# Refining a minibinder against ribosome-binding factor A

Ribosome-binding factor A is a bacterial protein that helps the small ribosomal subunit mature. The site addressed here combined exposed strands with flanking helices, one rich in charged residues and another offering a row of hydrophobic side chains.

Target sequence: MKYRKERLSNLIAEELSKLIVRELEFDGALVTITDVGISHDADFADVKFSVIPSTKAKEVSKIFDQNAGHLQRLLIRKLSMRSIPYIRFEYDPGLEKAQKVEKILLEEGVTEEPKEE

Starting minibinder, 70 residues long: MEEEERRKRRYRRYKRQYKLYLKLYNEIKKILEEDKSSLSEKEKEYLQKFANTLFYMARATLEAIKEEKQ

This is the structural model for those sequences.
């Protein structure tokens, strides 16, 4: 029974990452899923995400909130399951807490404009 | 805008995102290998975890690229 929840959270993380890449655009921000946890009663899947730069965190949170229902429906269809836990998005502030790390990543030009092709 | 043009724009976007995820992954790996940055052990642990998730995001983006080719 324990490994079923772990398998479900891993499946949600993998498939939801694919849906996020396809369905959403994050202007000037790089977004990563960092964790998926299934609640004790399996009613909810808490999806944690990080944002670079962290100053975009509120914008990204709004995009997730506005699209949560859409992503939920797509995930249900993709997994071919009768029901899955309700998806909740939660900002992971780990990068903000490690300000030195975020500064290094921003200096590497993670939001740099694409070069001419 | 035609449907084919929208597909081409998505394809270019995915390729750019893929390059960004890989670039960031490689830069993090360089930072961790050099060990000159005066990062704490906690900060190094976070960077290693973050590099792992960047790899997963790159893989997800590559799948999106493959699907747009069809």
């Amino acid at each position: 029974m324990k490994y079923r929840k772990e398998r479900l959270s891993n499946l949600i993380a993998e498939e939801l990452s694919k849906l996020i890449v396809r369905e959403l655009e994050f202007d000037g921000a790089l977004v990563t899923i960092t964790d998926v946890g299934i609640s004790h009663d399996a009613d909810f899947a808490d999806v944690k995400f990080s944002v670079i730069p962290s100053t975009k965190a509120k914008e990204v949170s709004k995009i997730f909130d506005q699209n949560a229902g859409h992503l939920q429906r797509l995930l249900i269809r993709k997994l071919s399951m009768r029901s899955i836990p309700y998806i909740r998005f939660e900002y992971d502030p780990g990068l903000e807490k490690a300000q030195k790390v975020e500064k290094i990543l921003l200096e590497e030009g993670v939001t740099e404009e694409p070069k001419e092709e | 805008m035609e449907e084919e043009e929208r597909r081409k724009r998505r394809y270019r976007r995915y390729k750019r995102q893929y390059k960004l995820y890989l670039k960031l992954y490689n830069e993090i790996k360089k930072i961790l290998e050099e060990d000159k940055s005066s990062l704490s052990e906690k900060e190094k642990e976070y960077l290693q975890k973050f590099a792992n998730t960047l790899f997963y995001m790159a893989r997800a983006t590559l799948e999106a690229i493959k699907e747009e080719k069809q």

All structures and changes in binding described here were computed, and none was measured.

The binder began as two helices joined by a loop. Helix 1 ran from the target's Val21 and Glu25, past Leu30, to Ile104 and Leu105. Helix 2 returned across the target's Leu95, Thr32 and Thr34 to the charged Glu14, Lys18 and Arg22. Each variant was made from the running best and compared with it. Swapped residues always belong to the binder.

## The charged helix and the target's tail

The first variant changed Ala60 to Ser, at a point where helix 2 rested on the target's Ser17 and Lys18. Predicted binding was essentially unchanged, and the starting design remained the running best. Serine touched the same residues, so its hydroxyl apparently added little. A salt bridge also appeared between binder Lys19 and target Glu116, without evident benefit.

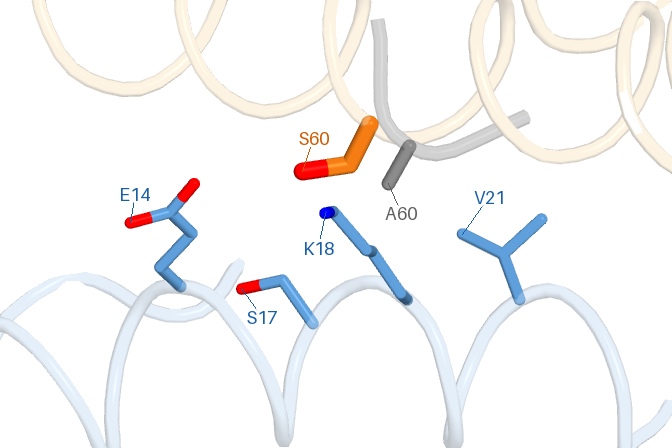
Ala60 to Ser, with the old side chain in gray, the new one in orange, and target Glu14, Ser17, Lys18 and Val21 in blue. These views use one predicted model apiece and draw its polar contacts as dashes; the text goes by what most predictions agree on, which may be fewer bonds.

Next, Leu20 to Gln was paired with Ser38 to Glu. Leu20, on helix 1, had only grazed the target's Gly109 and Val110, while Ser38, in the loop, had hydrogen-bonded to target Lys100. Predicted affinity rose sharply, and both swaps entered the running best.

Gln20 lay against the target's Leu30 and Pro114 and hydrogen-bonded to the backbone of Thr111 and Glu112 in its C-terminal tail. The binder's Arg16, Lys19 and Lys23 also engaged target Glu113, Pro114 and Glu108, respectively. Glu38, by contrast, lost the hydrogen bonds to target Lys100. The longer side chain at position 20 probably helped hold the tail along helix 1, although neither swap was tested alone.

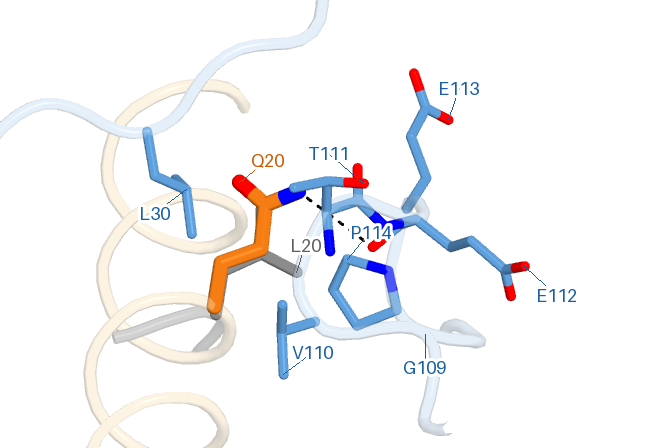
Leu20 to Gln, with target Leu30 and the stretch from Gly109 to Pro114.

Lys19 to Ile altered the neighboring position, which now leaned on target Pro114. The modelled interaction stayed about as strong, so lysine was retained. Isoleucine kept that contact, and binder Arg16 gained a salt bridge to target Glu116. Lysine's hydrocarbon stem and isoleucine seemed to offer the proline ring equally usable surfaces.

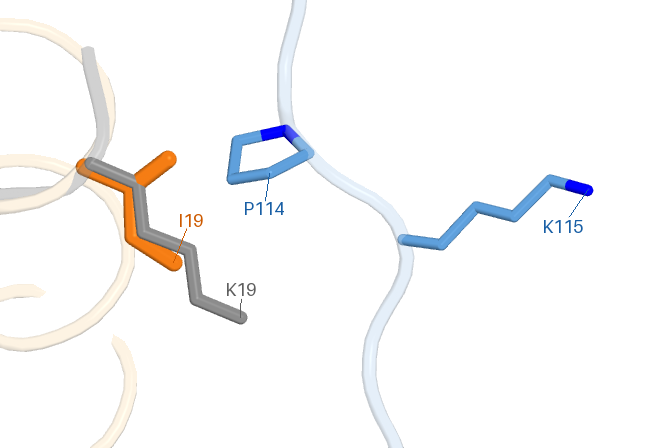
Lys19 to Ile, beside target Pro114 and Lys115.

Another variant combined Gln20 to Arg with Leu47 to Ile. Gln20 had linked the target's Leu30 and tail, and Leu47, on helix 2, had covered target Val101. Predicted affinity held level, and neither swap was kept. Arg20 still reached target Leu30 and Pro114 but made no backbone hydrogen bonds, while Ile47 preserved its contact. Reach may therefore have mattered more than hydrogen bonding at position 20, though a new salt bridge from binder Arg16 to target Glu113 could have offset a loss.

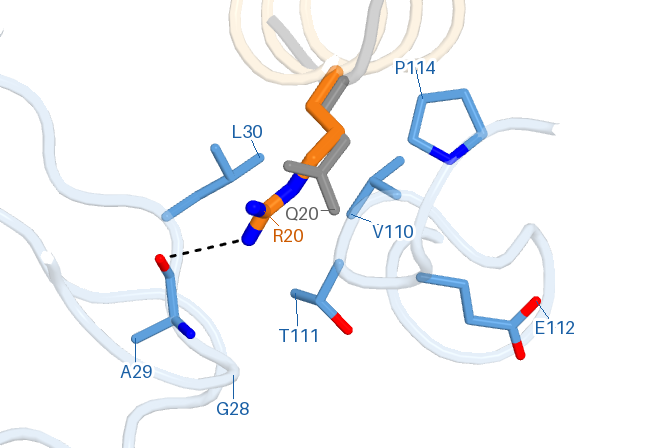
Gln20 to Arg, with target residues including Leu30, Thr111, Glu112 and Pro114.

Glu63 to Lys reversed the charge of a helix 2 residue that had lain against target Lys18 and formed a salt bridge with it. This swap was predicted to diminish binding and was dropped. Two positive groups now sat close together, making repulsion a likely cause. Farther away, binder Lys19 and Gln20 also lost touch with target Pro114.

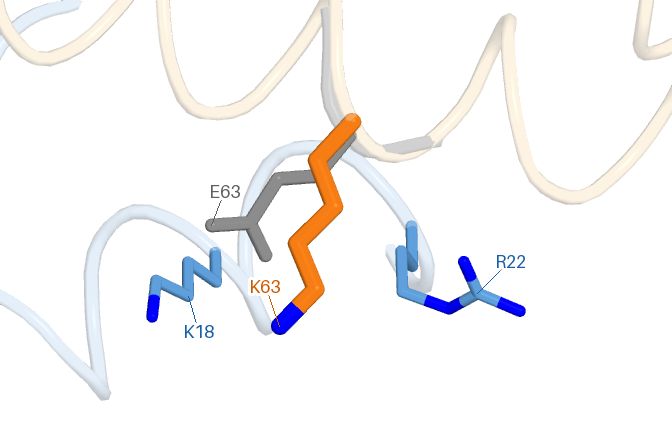
Glu63 to Lys, facing target Lys18 and Arg22.

## The central strands and their borders

In the middle of helix 2, Thr53 to Ala shortened a side chain that had pressed on target Thr34. The modelled interaction got stronger, and Ala53 joined the running best. Alanine only brushed the target's Thr32, Ile33 and Thr34, so added contact did not explain the gain. Alanine favors helices more than the beta-branched threonine does, and it may also have sat more comfortably against the strand.

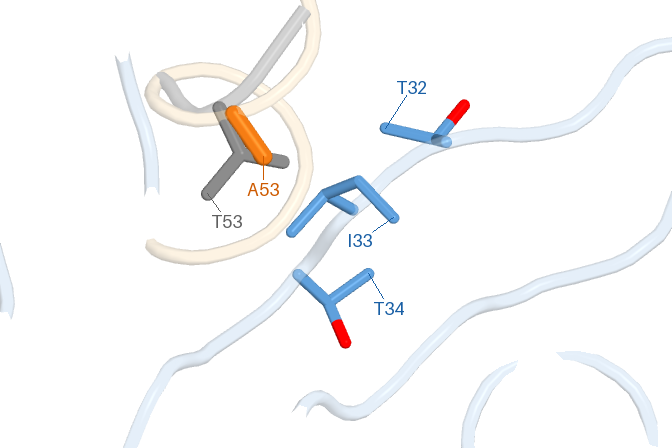
Thr53 to Ala, over target Thr32, Ile33 and Thr34.

Lys19 to Val came together with Gln20 to Met. In the running best, Lys19 touched target Pro114, and Gln20 met target Leu30 and the backbone of Thr111. There was no appreciable change in predicted binding, and the pair was set aside. Val19 had no stable partner, but Met20 contacted the target's Leu30, Thr111 and Pro114. This again suggested that a long side chain could serve at position 20 without hydrogen bonds.

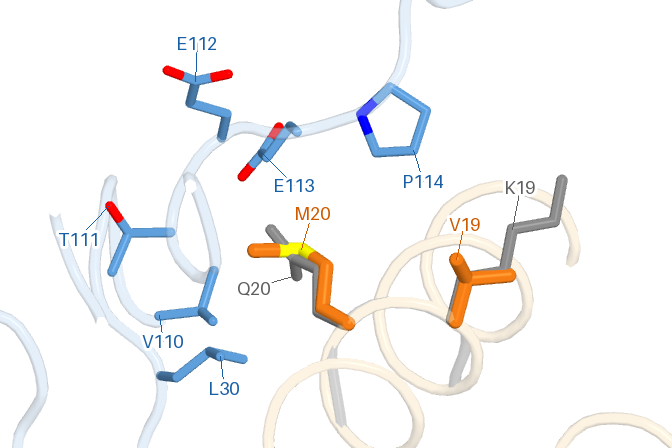
Gln20 to Met and Lys19 to Val, with target Leu30 and Val110 through Pro114.

Two hydrophobic residues on helix 2 then changed, Leu54 to Ile and Ile65 to Ala. Leu54 had rested on target Thr32, whereas Ile65 had no lasting contact with the target. Predicted affinity stayed much the same, leaving the running best in place. Ile54 only skimmed Thr32, a loss perhaps balanced by binder Glu27 and Ile31 meeting target Val110 and Leu105.

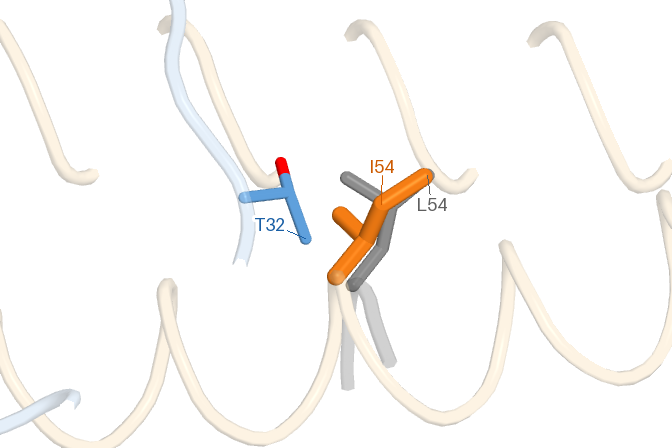
Leu54 to Ile, next to target Thr32.

Glu63 to Thr and Glu67 to Lys replaced the salt-bridge partners of target Lys18 and Arg22. The modelled interaction was about as strong as before, and the swaps were not adopted. Both bridges were gone, with Thr63 scarcely reaching Lys18 and Lys67 lying near the like-charged Arg22. The bridges thus looked dispensable, and the earlier penalty for Lys63 probably reflected a positive charge at that particular spot.

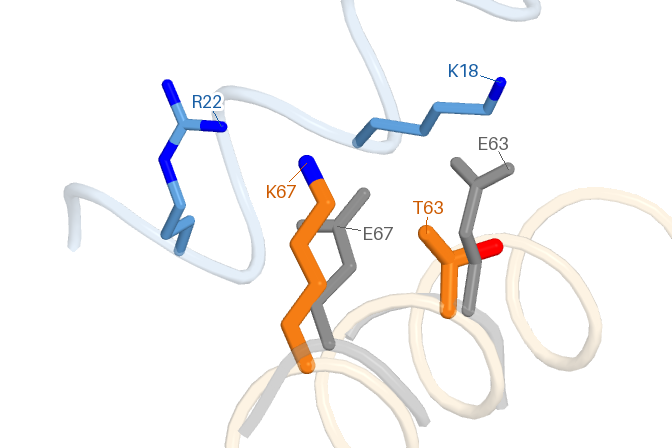
Glu63 to Thr and Glu67 to Lys, opposite target Lys18 and Arg22.

Lys49 to Met removed a charge from a helix 2 residue in glancing contact with target Thr34 and Asp92. Predicted binding was effectively unaltered, so Lys49 stayed. Methionine settled onto Thr34, but binder Lys19 and Met57 parted from target Pro114 and Ser17, possibly cancelling any gain.

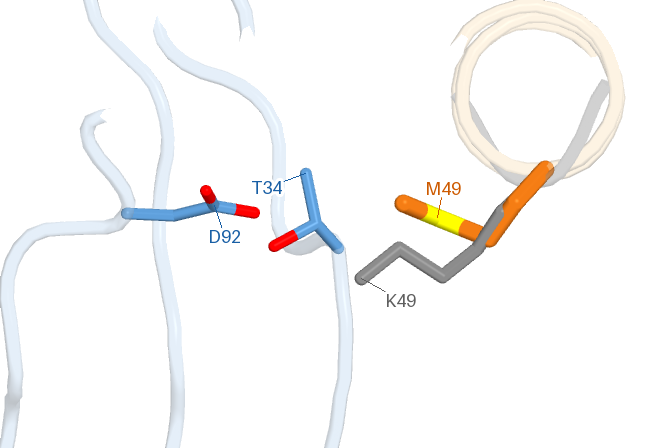
Lys49 to Met, near target Thr34 and Asp92.

Gln17 to Leu and Met57 to Leu placed one swap on each helix. Gln17 had lightly touched target Val21, while Met57 spanned target Ser17 and Thr32. Predicted affinity fell steeply, and the variant was discarded.

Leu17 found no steady partner, though Leu57 kept both of methionine's. Meanwhile, binder Arg16, Lys19 and Gln20 lost their packing against target Glu113, Pro114 and Leu30. A branched leucine at either position may have changed how helix 1 sat against the tail, but the two effects could not be separated.

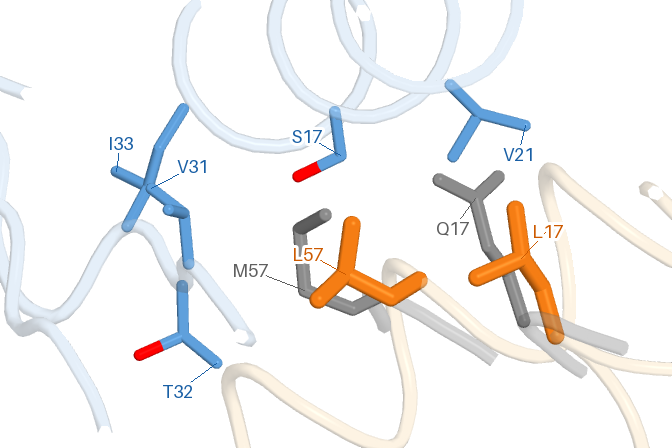
Met57 to Leu and Gln17 to Leu, with target Ser17, Val21 and Val31 through Ile33.

## The rim and the hydrophobic helix

Glu68 to Pro affected a residue near the binder's C-terminus that had no regular target contact. Predicted binding remained comparable, and the swap was left behind. Pro68 also stayed clear of the target, while binder Ala64 came against target Arg22. Proline usually disrupts helices, but so near the end there was probably little to disturb.

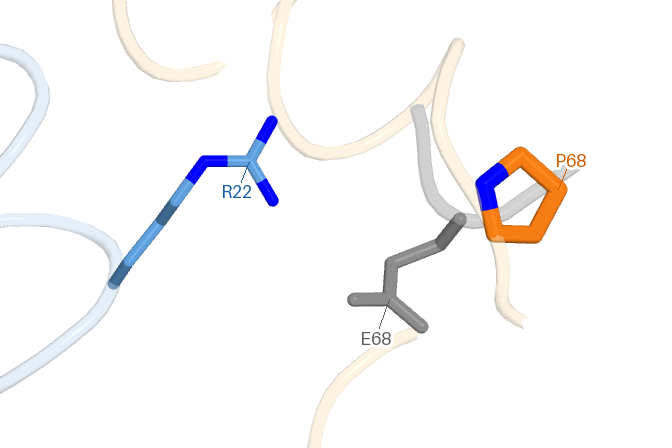
Glu68 to Pro, with target Arg22.

Lys19 to Leu and Leu47 to Ala changed the residues that lay on target Pro114 and Val101, respectively. The modelled interaction got weaker, so both were rejected. Neither new side chain held a contact, and binder Tyr46 lost a hydrogen bond to target Asp92. Because Val19 had already given up the proline contact without apparent cost, shortening Leu47 was the likelier cause, although it was not isolated.

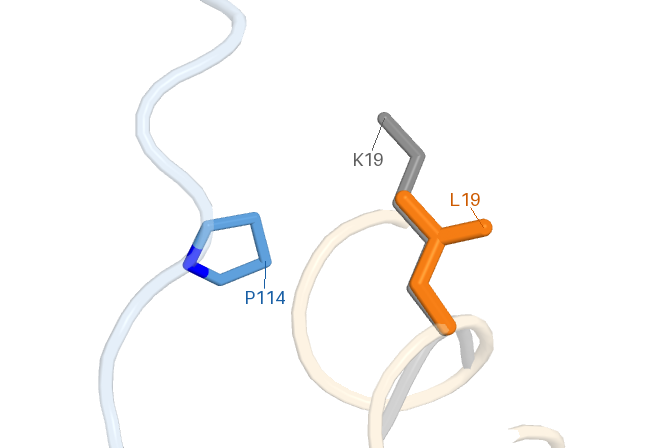
Lys19 to Leu, with target Pro114.

Ser37 to Pro was tried alongside Ile65 to Ala. Ser37, in the loop, had just reached target Lys100 and Ile104, and Ile65 lay outside the interface. Predicted affinity hardly moved, and the running best stood. Neither replacement engaged the target, which suggested that little depended on these side chains. New contacts from binder Leu39 and Tyr56 to target Val101 and Glu14 brought no clear advantage.

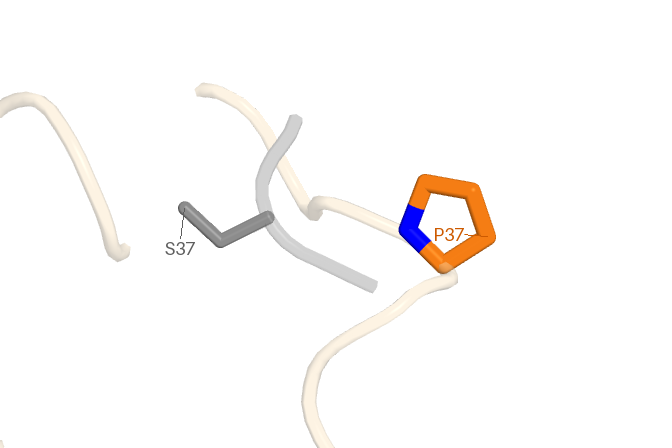
Ser37 to Pro, with the old binder laid onto the new pose and no target residue near enough to draw.

Thr61 to Ser took a methyl group from a helix 2 residue that by now only brushed target Val21. The swap left predicted binding where it was and was not retained. Serine made the same faint contact, so the methyl seemed to contribute little.

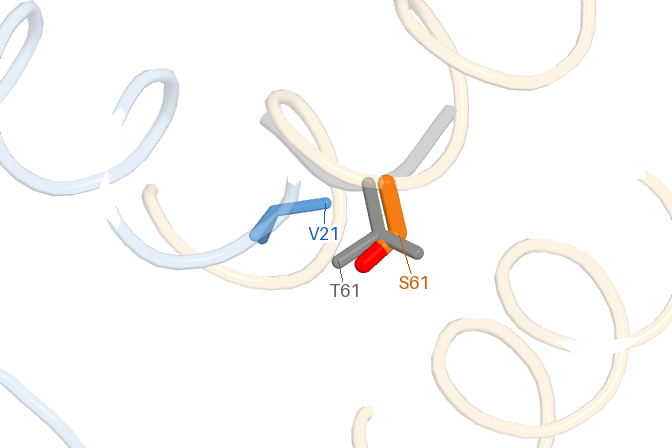
Thr61 to Ser, beside target Val21.

On helix 1, Ile28 to Val trimmed a side chain seated on target Leu105. The modelled interaction was similar in strength, and isoleucine stayed. Valine still reached Leu105, and binder Ile31 joined it there, perhaps making up for the missing carbon.

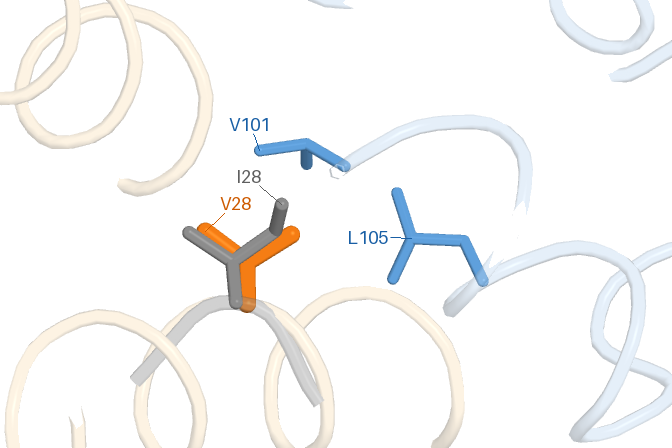
Ile28 to Val, with target Val101 and Leu105.

## The strand surface and nearby packing

Tyr21 to Phe removed the hydroxyl from a helix 1 residue that had covered target Leu30 and Val31 and hydrogen-bonded to the Val31 backbone. Predicted affinity was about the same, and tyrosine was retained. Phe21 lost the bond and only grazed target Val31 and Thr32. The contacts did not explain why this cost so little.

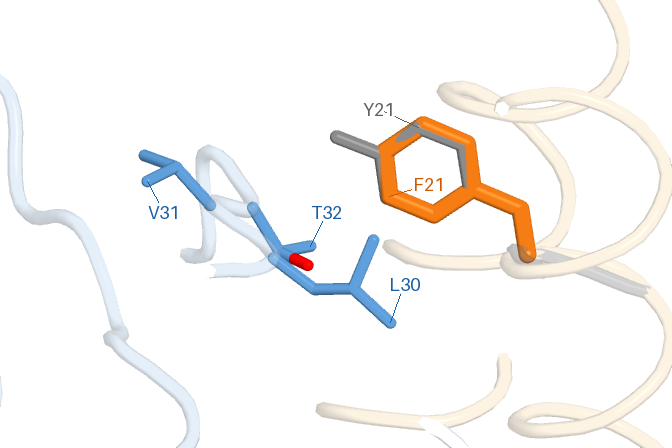
Tyr21 to Phe, over target Leu30, Val31 and Thr32.

Ile28 to Val then returned with Glu67 to Asp, shortening the partners of target Leu105 and Arg22. Together they were predicted to leave binding largely unchanged, and neither was carried forward. Val28 still met Leu105, and Asp67 lay against Arg22 with the salt bridge intact. Both shorter residues apparently did the work of the longer ones.

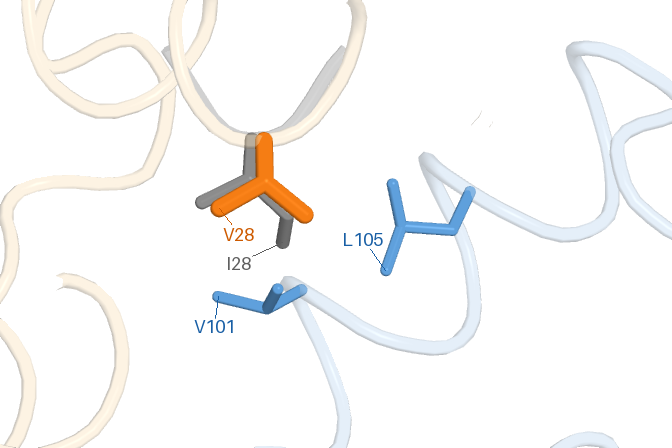
Ile28 to Val in the paired variant, with target Val101 and Leu105.

Phe50 to Tyr added a hydroxyl to a helix 2 ring that had touched the target's Thr32, Thr34, Ser50, Ile52 and Leu95. Predicted binding was improved, and this variant became the running best. Tyr50 kept only Thr32 and Leu95 as close partners, while binder Ala53 and Ile31 settled onto target Thr34 and Leu105. No hydrogen bond from the hydroxyl to the target was seen, so the cause was uncertain. The ring may have shifted in a way that let both helices seat better.

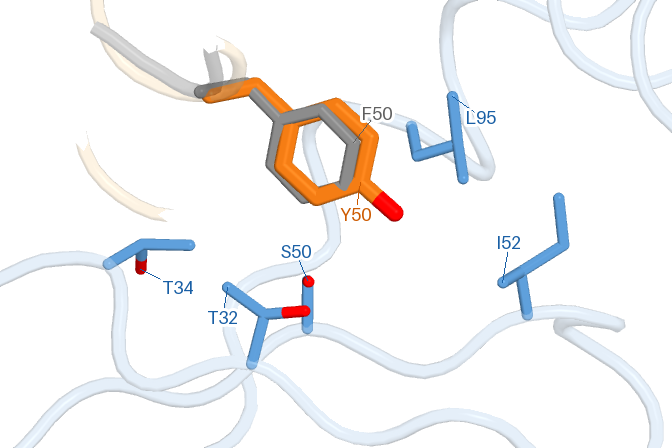
Phe50 to Tyr, among target Thr32, Thr34, Ser50, Ile52 and Leu95.

## The whole interface

The best design overall carried Leu20 to Gln, Ser38 to Glu, Thr53 to Ala and Phe50 to Tyr. Its predicted affinity was far above that of the starting design, and its interface was modelled with confidence.

Final sequence: MEEEERRKRRYRRYKRQYKQYLKLYNEIKKILEEDKSELSEKEKEYLQKYANALFYMARATLEAIKEEKQ

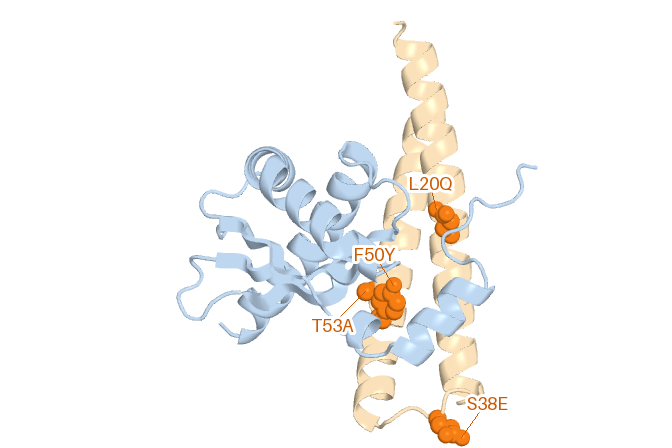
The final complex, with the target in pale blue, the binder in pale orange, and side chains that differ from the start as orange spheres.

The predictions favored a binder that covered the target's strands and hydrophobic helix while holding its tail along helix 1. At binder position 20, that meant a long side chain able to reach target Leu30 and the tail: glutamine, with arginine and methionine comparable in paired swaps. Over the strands, they preferred a small alanine at 53 and tyrosine at 50. Against target Val101, leucine or isoleucine suited position 47, and against Leu105, isoleucine or valine suited position 28.

The models tolerated the changes tried at binder positions 37, 49, 60, 61, 65, 67 and 68, and even the loss of the salt bridges to target Lys18 and Arg22. They disfavored lysine at 63, the combination of leucines at 17 and 57, and, most probably, a side chain at 47 too short to reach the hydrophobic helix.